# A helical minibinder on the surface of a DUF1080 protein

On the DUF1080 domain-containing protein from Mucilaginibacter, the surface covered by this 72-residue minibinder consists mostly of loops, with some helix, and mixes aromatic and aliphatic side chains with charged ones. All structures and binding effects described here are computed, not measured.

Target sequence: MKKLFFLLAMLTSVGTAFSQKLDLQKMLAGHKLAGVPASDAQPMQDGDKKGITIKNNVWLTGVDFSYGTIEVDIKGRNEFLHSFPGIAFHAADTSKNYDVVYFRPFNFQHADTARRKWSVQYVSLPYYPYDRLRKENTGQFESEIFPNPKPGGWLHARIVVSRDSIKVYVNGMNKPSLVTKNLQMRPNGQVGLWADLTTADFANLSINKDN

Starting binder: MKSHNSQLAETLVDKFGFSEDFVEKMVMNMGLYKAFEGVEIDFEKLTQEDFLELAKGKNPKVYEFFIEELKQ

The two are predicted to dock like this:
Amino acid sequence: MKKLFFLLAMLTSVGTAFSQKLDLQKMLAGHKLAGVPASDAQPMQDGDKKGITIKNNVWLTGVDFSYGTIEVDIKGRNEFLHSFPGIAFHAADTSKNYDVVYFRPFNFQHADTARRKWSVQYVSLPYYPYDRLRKENTGQFESEIFPNPKPGGWLHARIVVSRDSIKVYVNGMNKPSLVTKNLQMRPNGQVGLWADLTTADFANLSINKDN
Amino acid sequence: MKSHNSQLAETLVDKFGFSEDFVEKMVMNMGLYKAFEGVEIDFEKLTQEDFLELAKGKNPKVYEFFIEELKQ
Repeated sequence: MKKLFFLLAMLTSVGTAFSQKLDLQKMLAGHKLAGVPASDAQPMQDGDKKGITIKNNVWLTGVDFSYGTIEVDIKGRNEFLHSFPGIAFHAADTSKNYDVVYFRPFNFQHADTARRKWSVQYVSLPYYPYDRLRKENTGQFESEIFPNPKPGGWLHARIVVSRDSIKVYVNGMNKPSLVTKNLQMRPNGQVGLWADLTTADFANLSINKDN
Repeated sequence: MKSHNSQLAETLVDKFGFSEDFVEKMVMNMGLYKAFEGVEIDFEKLTQEDFLELAKGKNPKVYEFFIEELKQ
């Protein structure tokens, strides 16, 4: 009886590692992605990175996310002021009201090292766009990523969303690349793939909701 | 490999001396890339005056933001 009880306790502890892995290609084929026309989302495979290429924003239907962890592999483009890939979340109105964590791949290893401090960004739209945050709260909602990812390469993002904070970990690092307030403290909403201005690739998406 | 949009942004910053922050604001908030969509540009020969004349013709609001920035 005592050993069986410990086994069940161990299984329930391991059971908290059940994250929802989201097969983006199956979601695309099954019409579970809302947003731009289907021509702006295509299946993609790059080695072990199986997912989709998108242009513009794509929203996950049937997913309501509050707090927890979003993990995803992202490949942007090394194109100055043209590639801003990321994850949108807590969308109440996917046209204007959501939070975004996004990257500027063209800044990761920029020859002008002063621009590298603008590598990962948090915004809370519409009231807290990047330019307001940079002007009014300089250095608090964006950061350099160490070690600096390759601009046209894959990165792994682990985005930890709580009621009062956003933490972004890149490429399995223990130290977060960005720690910010959760500016509007939204309680829940939709999750989206955010590929502003040009295409980006997304693979290995998982969402682990807090209890 | 550089897109048309990225070459425009690089020209504005590196050749014409606009700050990256200003150009990014024009890209993200003011439709800079849409204003020049489909416009053939020889970026090696483009002058600031040529750019401003193109902007004025394509999107007077974009043009006025650039003019105001030059007064700074």

One target loop presents E79, F80, L81 and H82 to the binder's N-terminus and first three helices. The binder's second helix also extends across target F84, W118 and Y130, where its acidic residues meet the target arginines R104, R115 and R134. Each variant is made from the best design so far and compared with it.

## The F80 loop and the Y130 helix

The variant V13I with D21E is predicted to be deleterious. In the binder's first helix, isoleucine rests against target F80 as valine does. In the second, D21 forms a salt bridge with target R134 and a backbone hydrogen bond to Y130, whereas E21 only grazes Y130. Keeping the charge does not keep the ion pair, perhaps because glutamate is too long, although either edit could cause the decline.

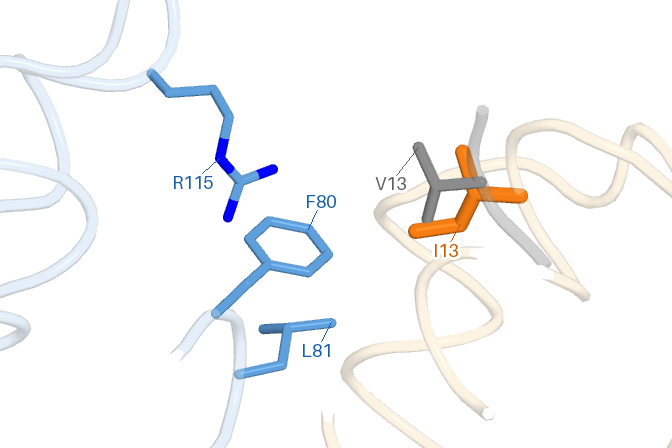
V13I beside target F80, L81 and R115, with the old side chain gray, the new one orange and target residues blue. Only one of the repeated predictions is pictured each time, with dashes for its possible hydrogen bonds; the text goes by what most predictions agree on, which may be fewer bonds.

With V13M and D21I, predicted binding is weaker. M13 still meets target F80. I21 keeps the backbone hydrogen bond and lies against target Y130, D131 and R134, but cannot form a salt bridge. The added packing may be a poor exchange for the ion pair, though binder S3 and S6 also lose touch with target E79, as they do in the preceding variant.

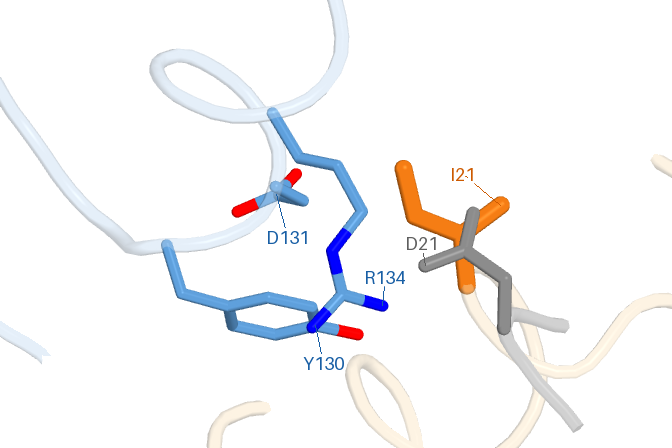
D21I with target Y130, D131 and R134.

Y33T, in the third helix, weakens predicted binding. Tyrosine lies against target L81, H82 and L197 and hydrogen-bonds to the L81 backbone. The shorter threonine loses L81 and bonds to H82, while binder S3 and N5 lose their own hydrogen bonds to that histidine. Binder V27 gains contact with H82 and L197, but this apparently cannot replace the reach of the aromatic ring and its hydroxyl.

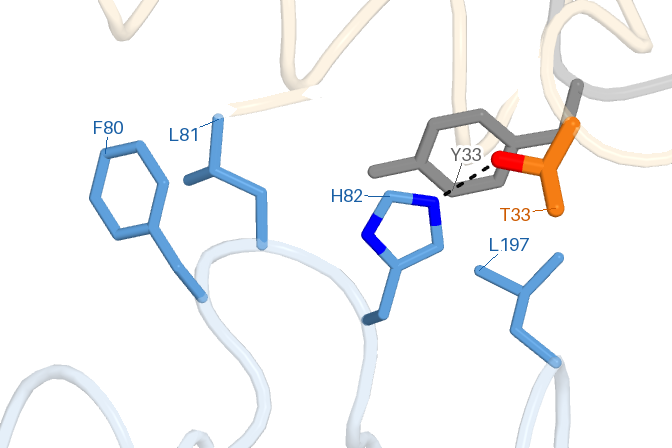
Y33T with target F80, L81, H82 and L197.

Together, S6E and A9G are predicted to be strongly deleterious. In the first helix, S6 touches target E79 and hydrogen-bonds to the F80 backbone, while A9 fits against F80 and L81. The variant cannot be placed reliably on the target. Glutamate may repel E79, and glycine removes a packing methyl group and tends to loosen helices, but these effects cannot be separated.

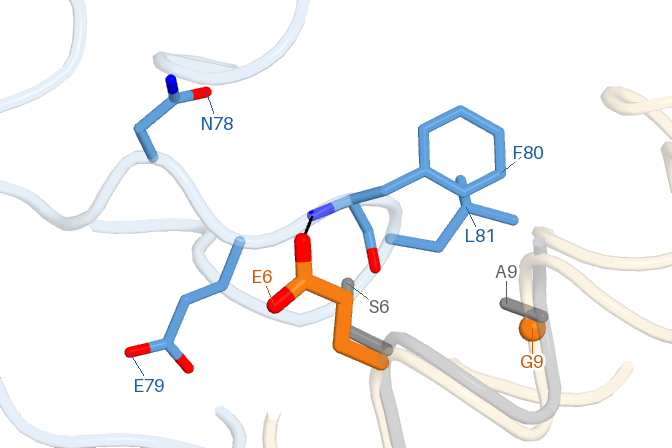
S6E and A9G with target N78, E79, F80 and L81.

## Around R104, and positions away from the target

Predicted binding is much weaker with E24V alone. From the second helix, E24 runs alongside target L81, F84 and Y130 and forms a salt bridge with R104. With valine, no dependable arrangement of the complex emerges. A short, branched, uncharged side chain probably fails on both reach and charge at this site.

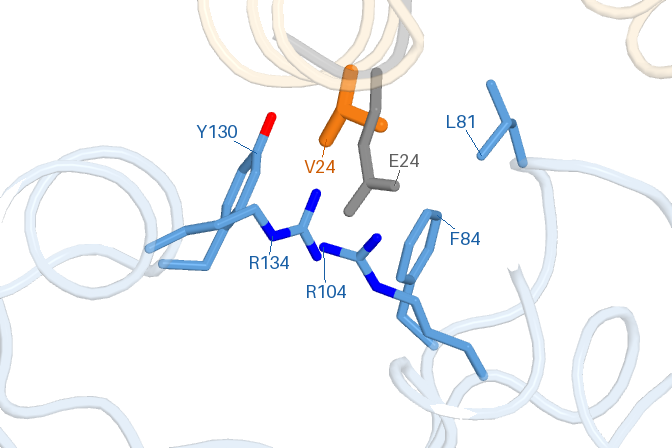
E24V with target L81, F84, R104, Y130 and R134.

Q48E is predicted to be neutral. Neither glutamine nor glutamate at this fourth-helix position makes lasting contact with the target, which fits the small consequence of the added charge. The edit is not kept.

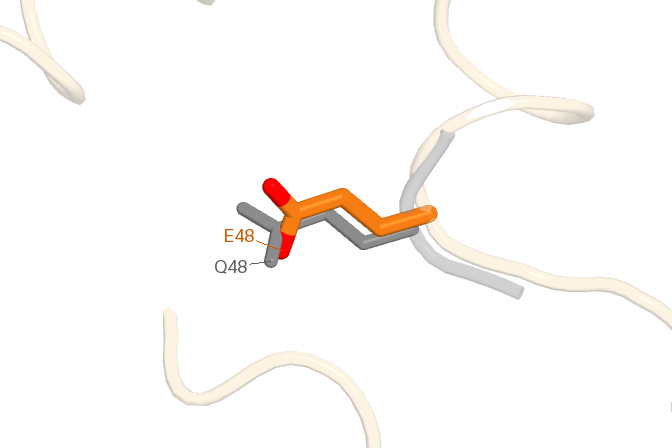
Q48E, with no target residue near enough to be drawn.

Combining M1R with E24Q gives weaker predicted binding. Binder residue 1 has no persistent target contact in either form. Q24 preserves the packing against target L81, F84 and Y130, but its link to R104 becomes a hydrogen bond from an uncharged amide. Read alongside E24V, this suggests that both shape and charge matter at position 24, although a contribution from M1R cannot be excluded.

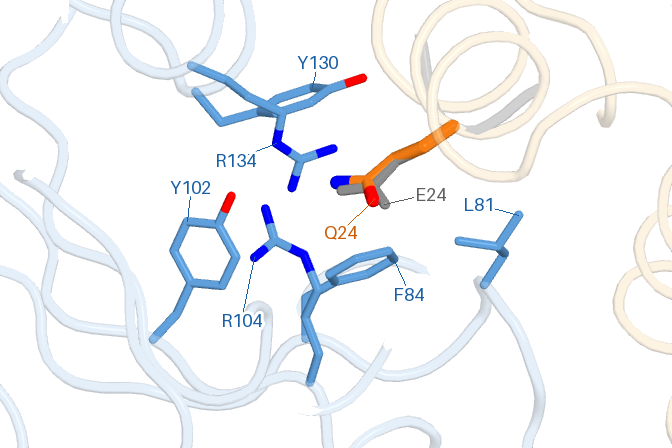
E24Q with target L81, F84, Y102, R104, Y130 and R134.

The pair H4Q and L54K is predicted to be beneficial. These positions, in the first and fourth helices, do not steadily engage the target before or after editing, so contacts do not explain the gain. An effect on the binder's own fold or surface charge is possible. Both edits are carried forward in the new best design so far.

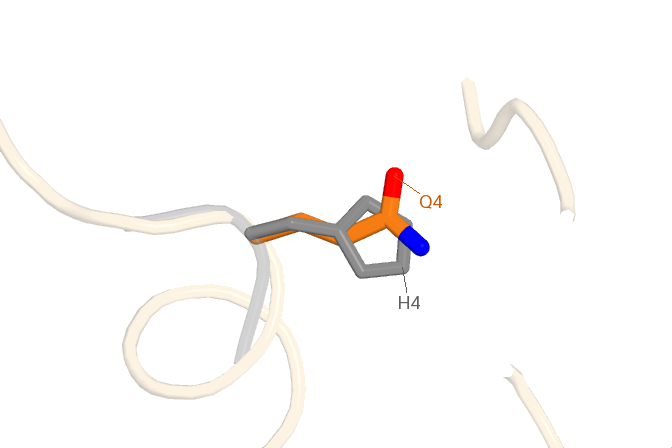
H4Q, with no target residue near enough to be drawn.

## The contact faces of the first and second helices

A9F with V13S makes predicted binding much weaker. Binder A9 and V13 both supply nonpolar surface to target F80, and A9 also meets L81. The variant has no trustworthy position on the target. Phenylalanine may be too large for the space alanine occupies, while serine removes hydrophobic surface a helical turn away; either could unseat the helix.

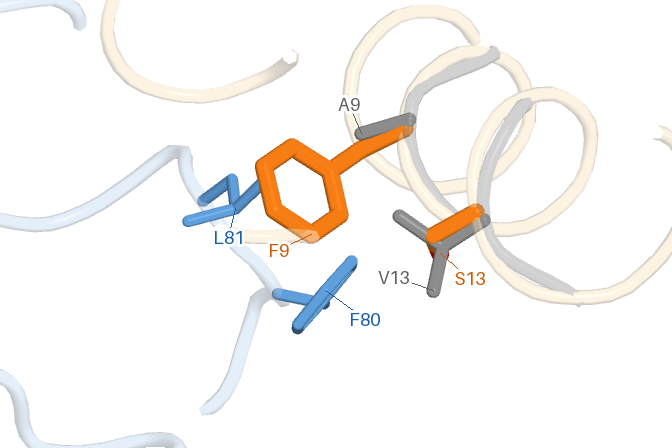
A9F and V13S, laid onto the earlier design's pose, with target F80 and L81.

The charge reversals D21R and K25D are predicted to be strongly deleterious. R21 hydrogen-bonds to the backbone of target D131, but puts a positive charge beside R134, formerly this position's salt-bridge partner. D25 retains the backbone hydrogen bond to target Y130 while bringing a negative charge close to D131. Repulsion at one or both sites is the likely cause.

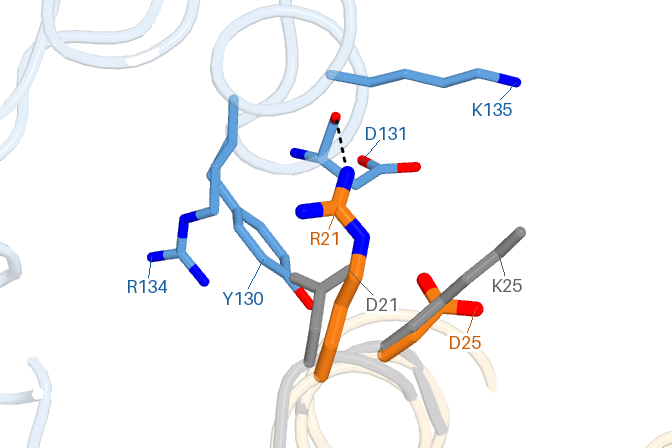
D21R and K25D with target Y130, D131, R134 and K135.

For A9W with K25M, predicted binding is much weaker, and the complex cannot be modelled with confidence. Binder K25 bonds to target Y130 through its backbone, which methionine could in principle also do. Suspicion therefore falls on tryptophan crowding target F80 and L81. That fits the variant containing A9F, although neither isolates position 9.

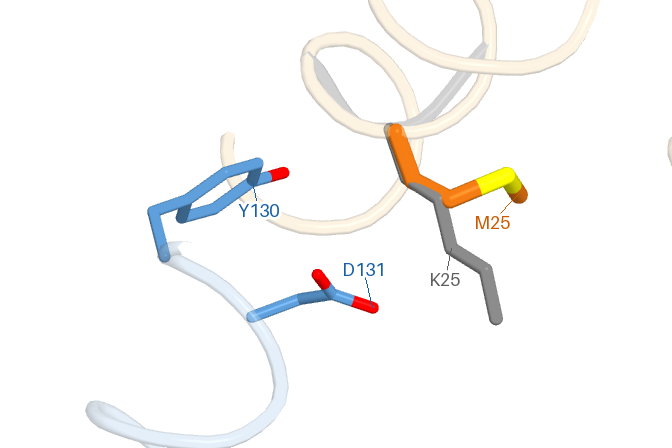
K25M, laid onto the earlier design's pose, with target Y130 and D131.

With E20V, predicted binding is stronger. In the second helix, E20 touches target F80, L81, R115 and W118 and forms a salt bridge with R115; valine here keeps only the contact with F80. The contacts alone do not account for the gain. One possibility is that stripping water from a carboxylate among these hydrophobic groups costs more than the salt bridge returns. V20 joins the best design so far.

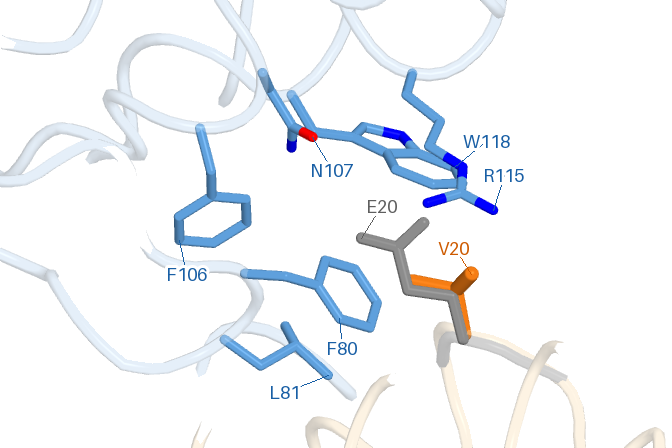
E20V with target F80, L81, F106, N107, R115 and W118.

Introducing S6Y and K25Y is predicted to be deleterious. Y6 lies against target E79 and F80 but lacks serine's hydrogen bond to the F80 backbone, and binder S3 loses its bonds to E79 and H82. Y25 keeps the backbone bond to target Y130 and adds contact with D131. The losses cluster near position 6, suggesting that a bulky ring there disturbs the polar network.

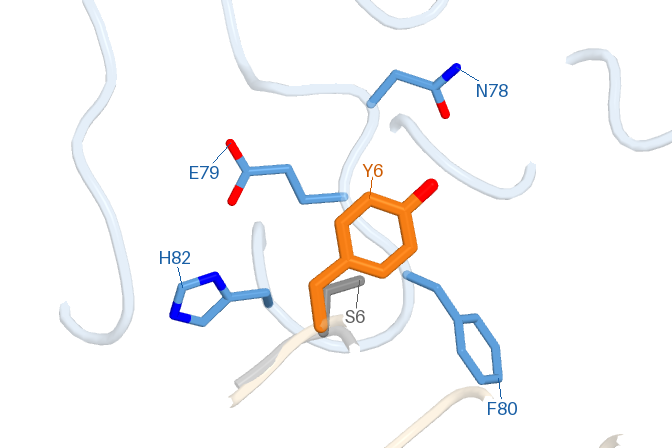
S6Y with target N78, E79, F80 and H82.

E10Y with V23K greatly weakens predicted binding. Binder E10 ordinarily leans on target F80, and V23 on L81, but the variant finds no convincing placement. Lysine may force a charge into a nonpolar contact, or tyrosine may crowd F80; the pair does not distinguish these explanations.

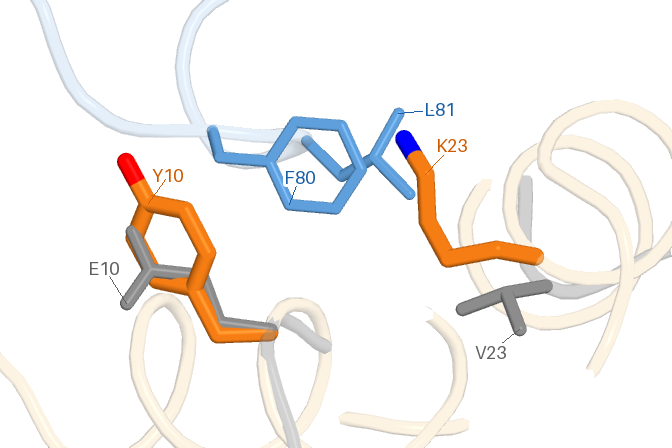
E10Y and V23K, laid onto the earlier design's pose, with target F80 and L81.

## Y130 and the charges along the second helix

N29F together with F65K is predicted to be beneficial. In the best design so far, N29 of the second helix hydrogen-bonds to target D131. Phenylalanine exchanges that bond for packing across P129, Y130 and D131, and proline and tyrosine rings are good partners for an aromatic side chain. Elsewhere, binder V20 gains contact with target R115, and D21 loses its backbone bond to Y130. Position 65, in the fifth helix, has no steady target partner, so F29 offers the more direct explanation, but its effect is not isolated. Both edits are carried forward.

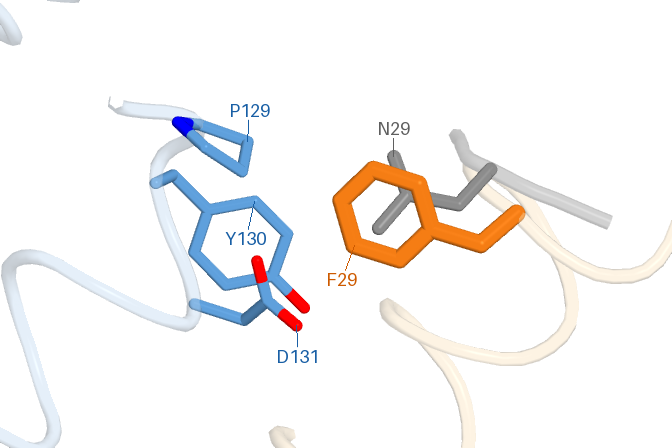
N29F with target P129, Y130 and D131.

Predicted binding becomes much weaker with D21Y and E24V. The edits remove the carboxylates that pair with target R134 and R104, respectively, and leave the binder's position unresolved. E24V alone is predicted to be strongly deleterious in the starting design and may suffice here, so little can be inferred about tyrosine at 21.

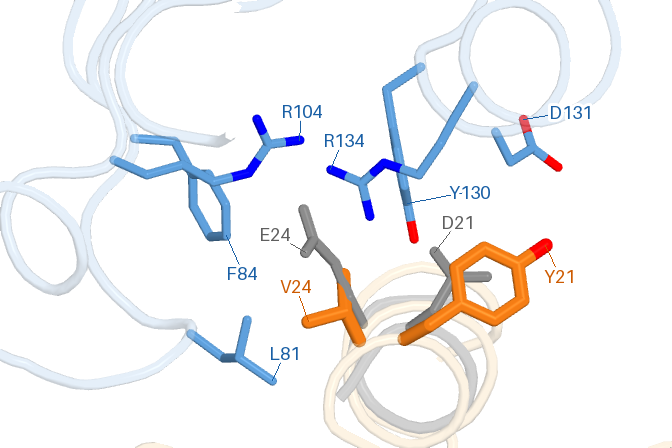
E24V and D21Y, laid onto the earlier design's pose, with target L81, F84, R104, Y130, D131 and R134.

V20E with M28R leaves predicted binding about the same. E20 recovers its salt bridge with target R115, touches L81 and hydrogen-bonds to N107. R28 keeps methionine's contacts with target F84 and Y130 and adds a hydrogen bond to Y102 and a salt bridge with D196, but sits near the like charge of R104. Desolvation and repulsion may offset the new bonds, or a gain from one edit may mask a loss from the other. Neither is kept.

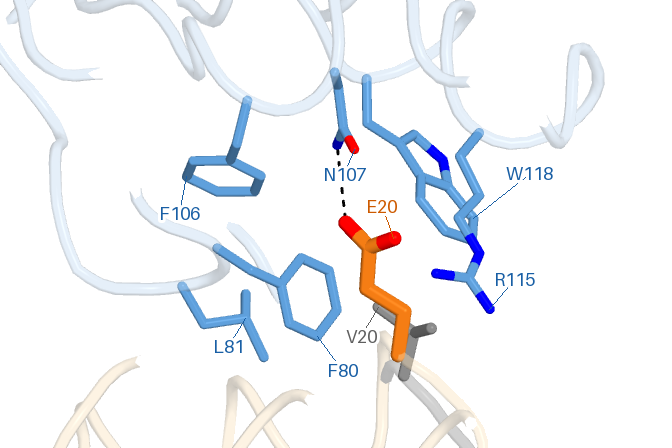
V20E with target F80, L81, F106, N107, R115 and W118.

## The interface as a whole

The best design overall carries H4Q, E20V, N29F, L54K and F65K. Its predicted binding is much stronger than that of the starting design, and its interface is modelled with confidence.

Final binder: MKSQNSQLAETLVDKFGFSVDFVEKMVMFMGLYKAFEGVEIDFEKLTQEDFLEKAKGKNPKVYEKFIEELKQ

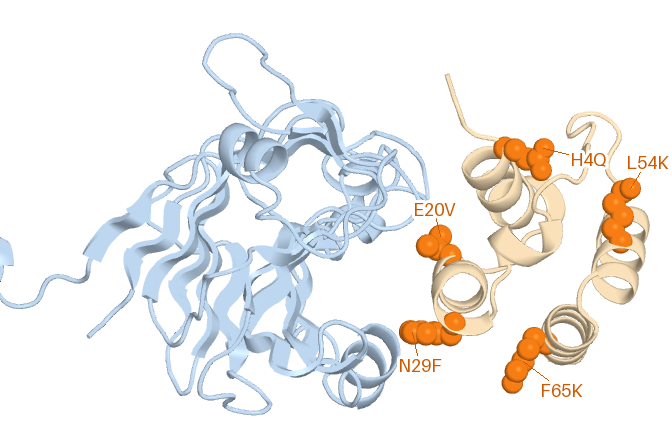
The final complex, with the target pale blue, the binder pale orange and side chains that differ from the start as orange spheres.

Against the target's E79 to H82 loop, the predictions favor a close fit: small residues at binder positions 6 and 9, compact hydrophobic ones at 13 and 23, and a tyrosine at 33 that reaches the L81 backbone. Along the second helix, they favor glutamate at 24 for target R104 and aspartate at 21 for R134. They prefer nonpolar side chains at 20 and 29, with valine beside target F80 and phenylalanine over P129 and Y130. The preferences at 20, 24 and 33 rest on single edits, while the others are inferred from pairs.

The predictions argue against bulky rings at binder positions 6 and 9, an acid at 6, glycine at 9, a charge at 23, loss of the carboxylate at 24, and like charges facing target D131 or R134. Additional polar contacts are not favored for their own sake: the salt bridge to R104 appears important, whereas predicted binding improves when valine replaces the glutamate paired with R115.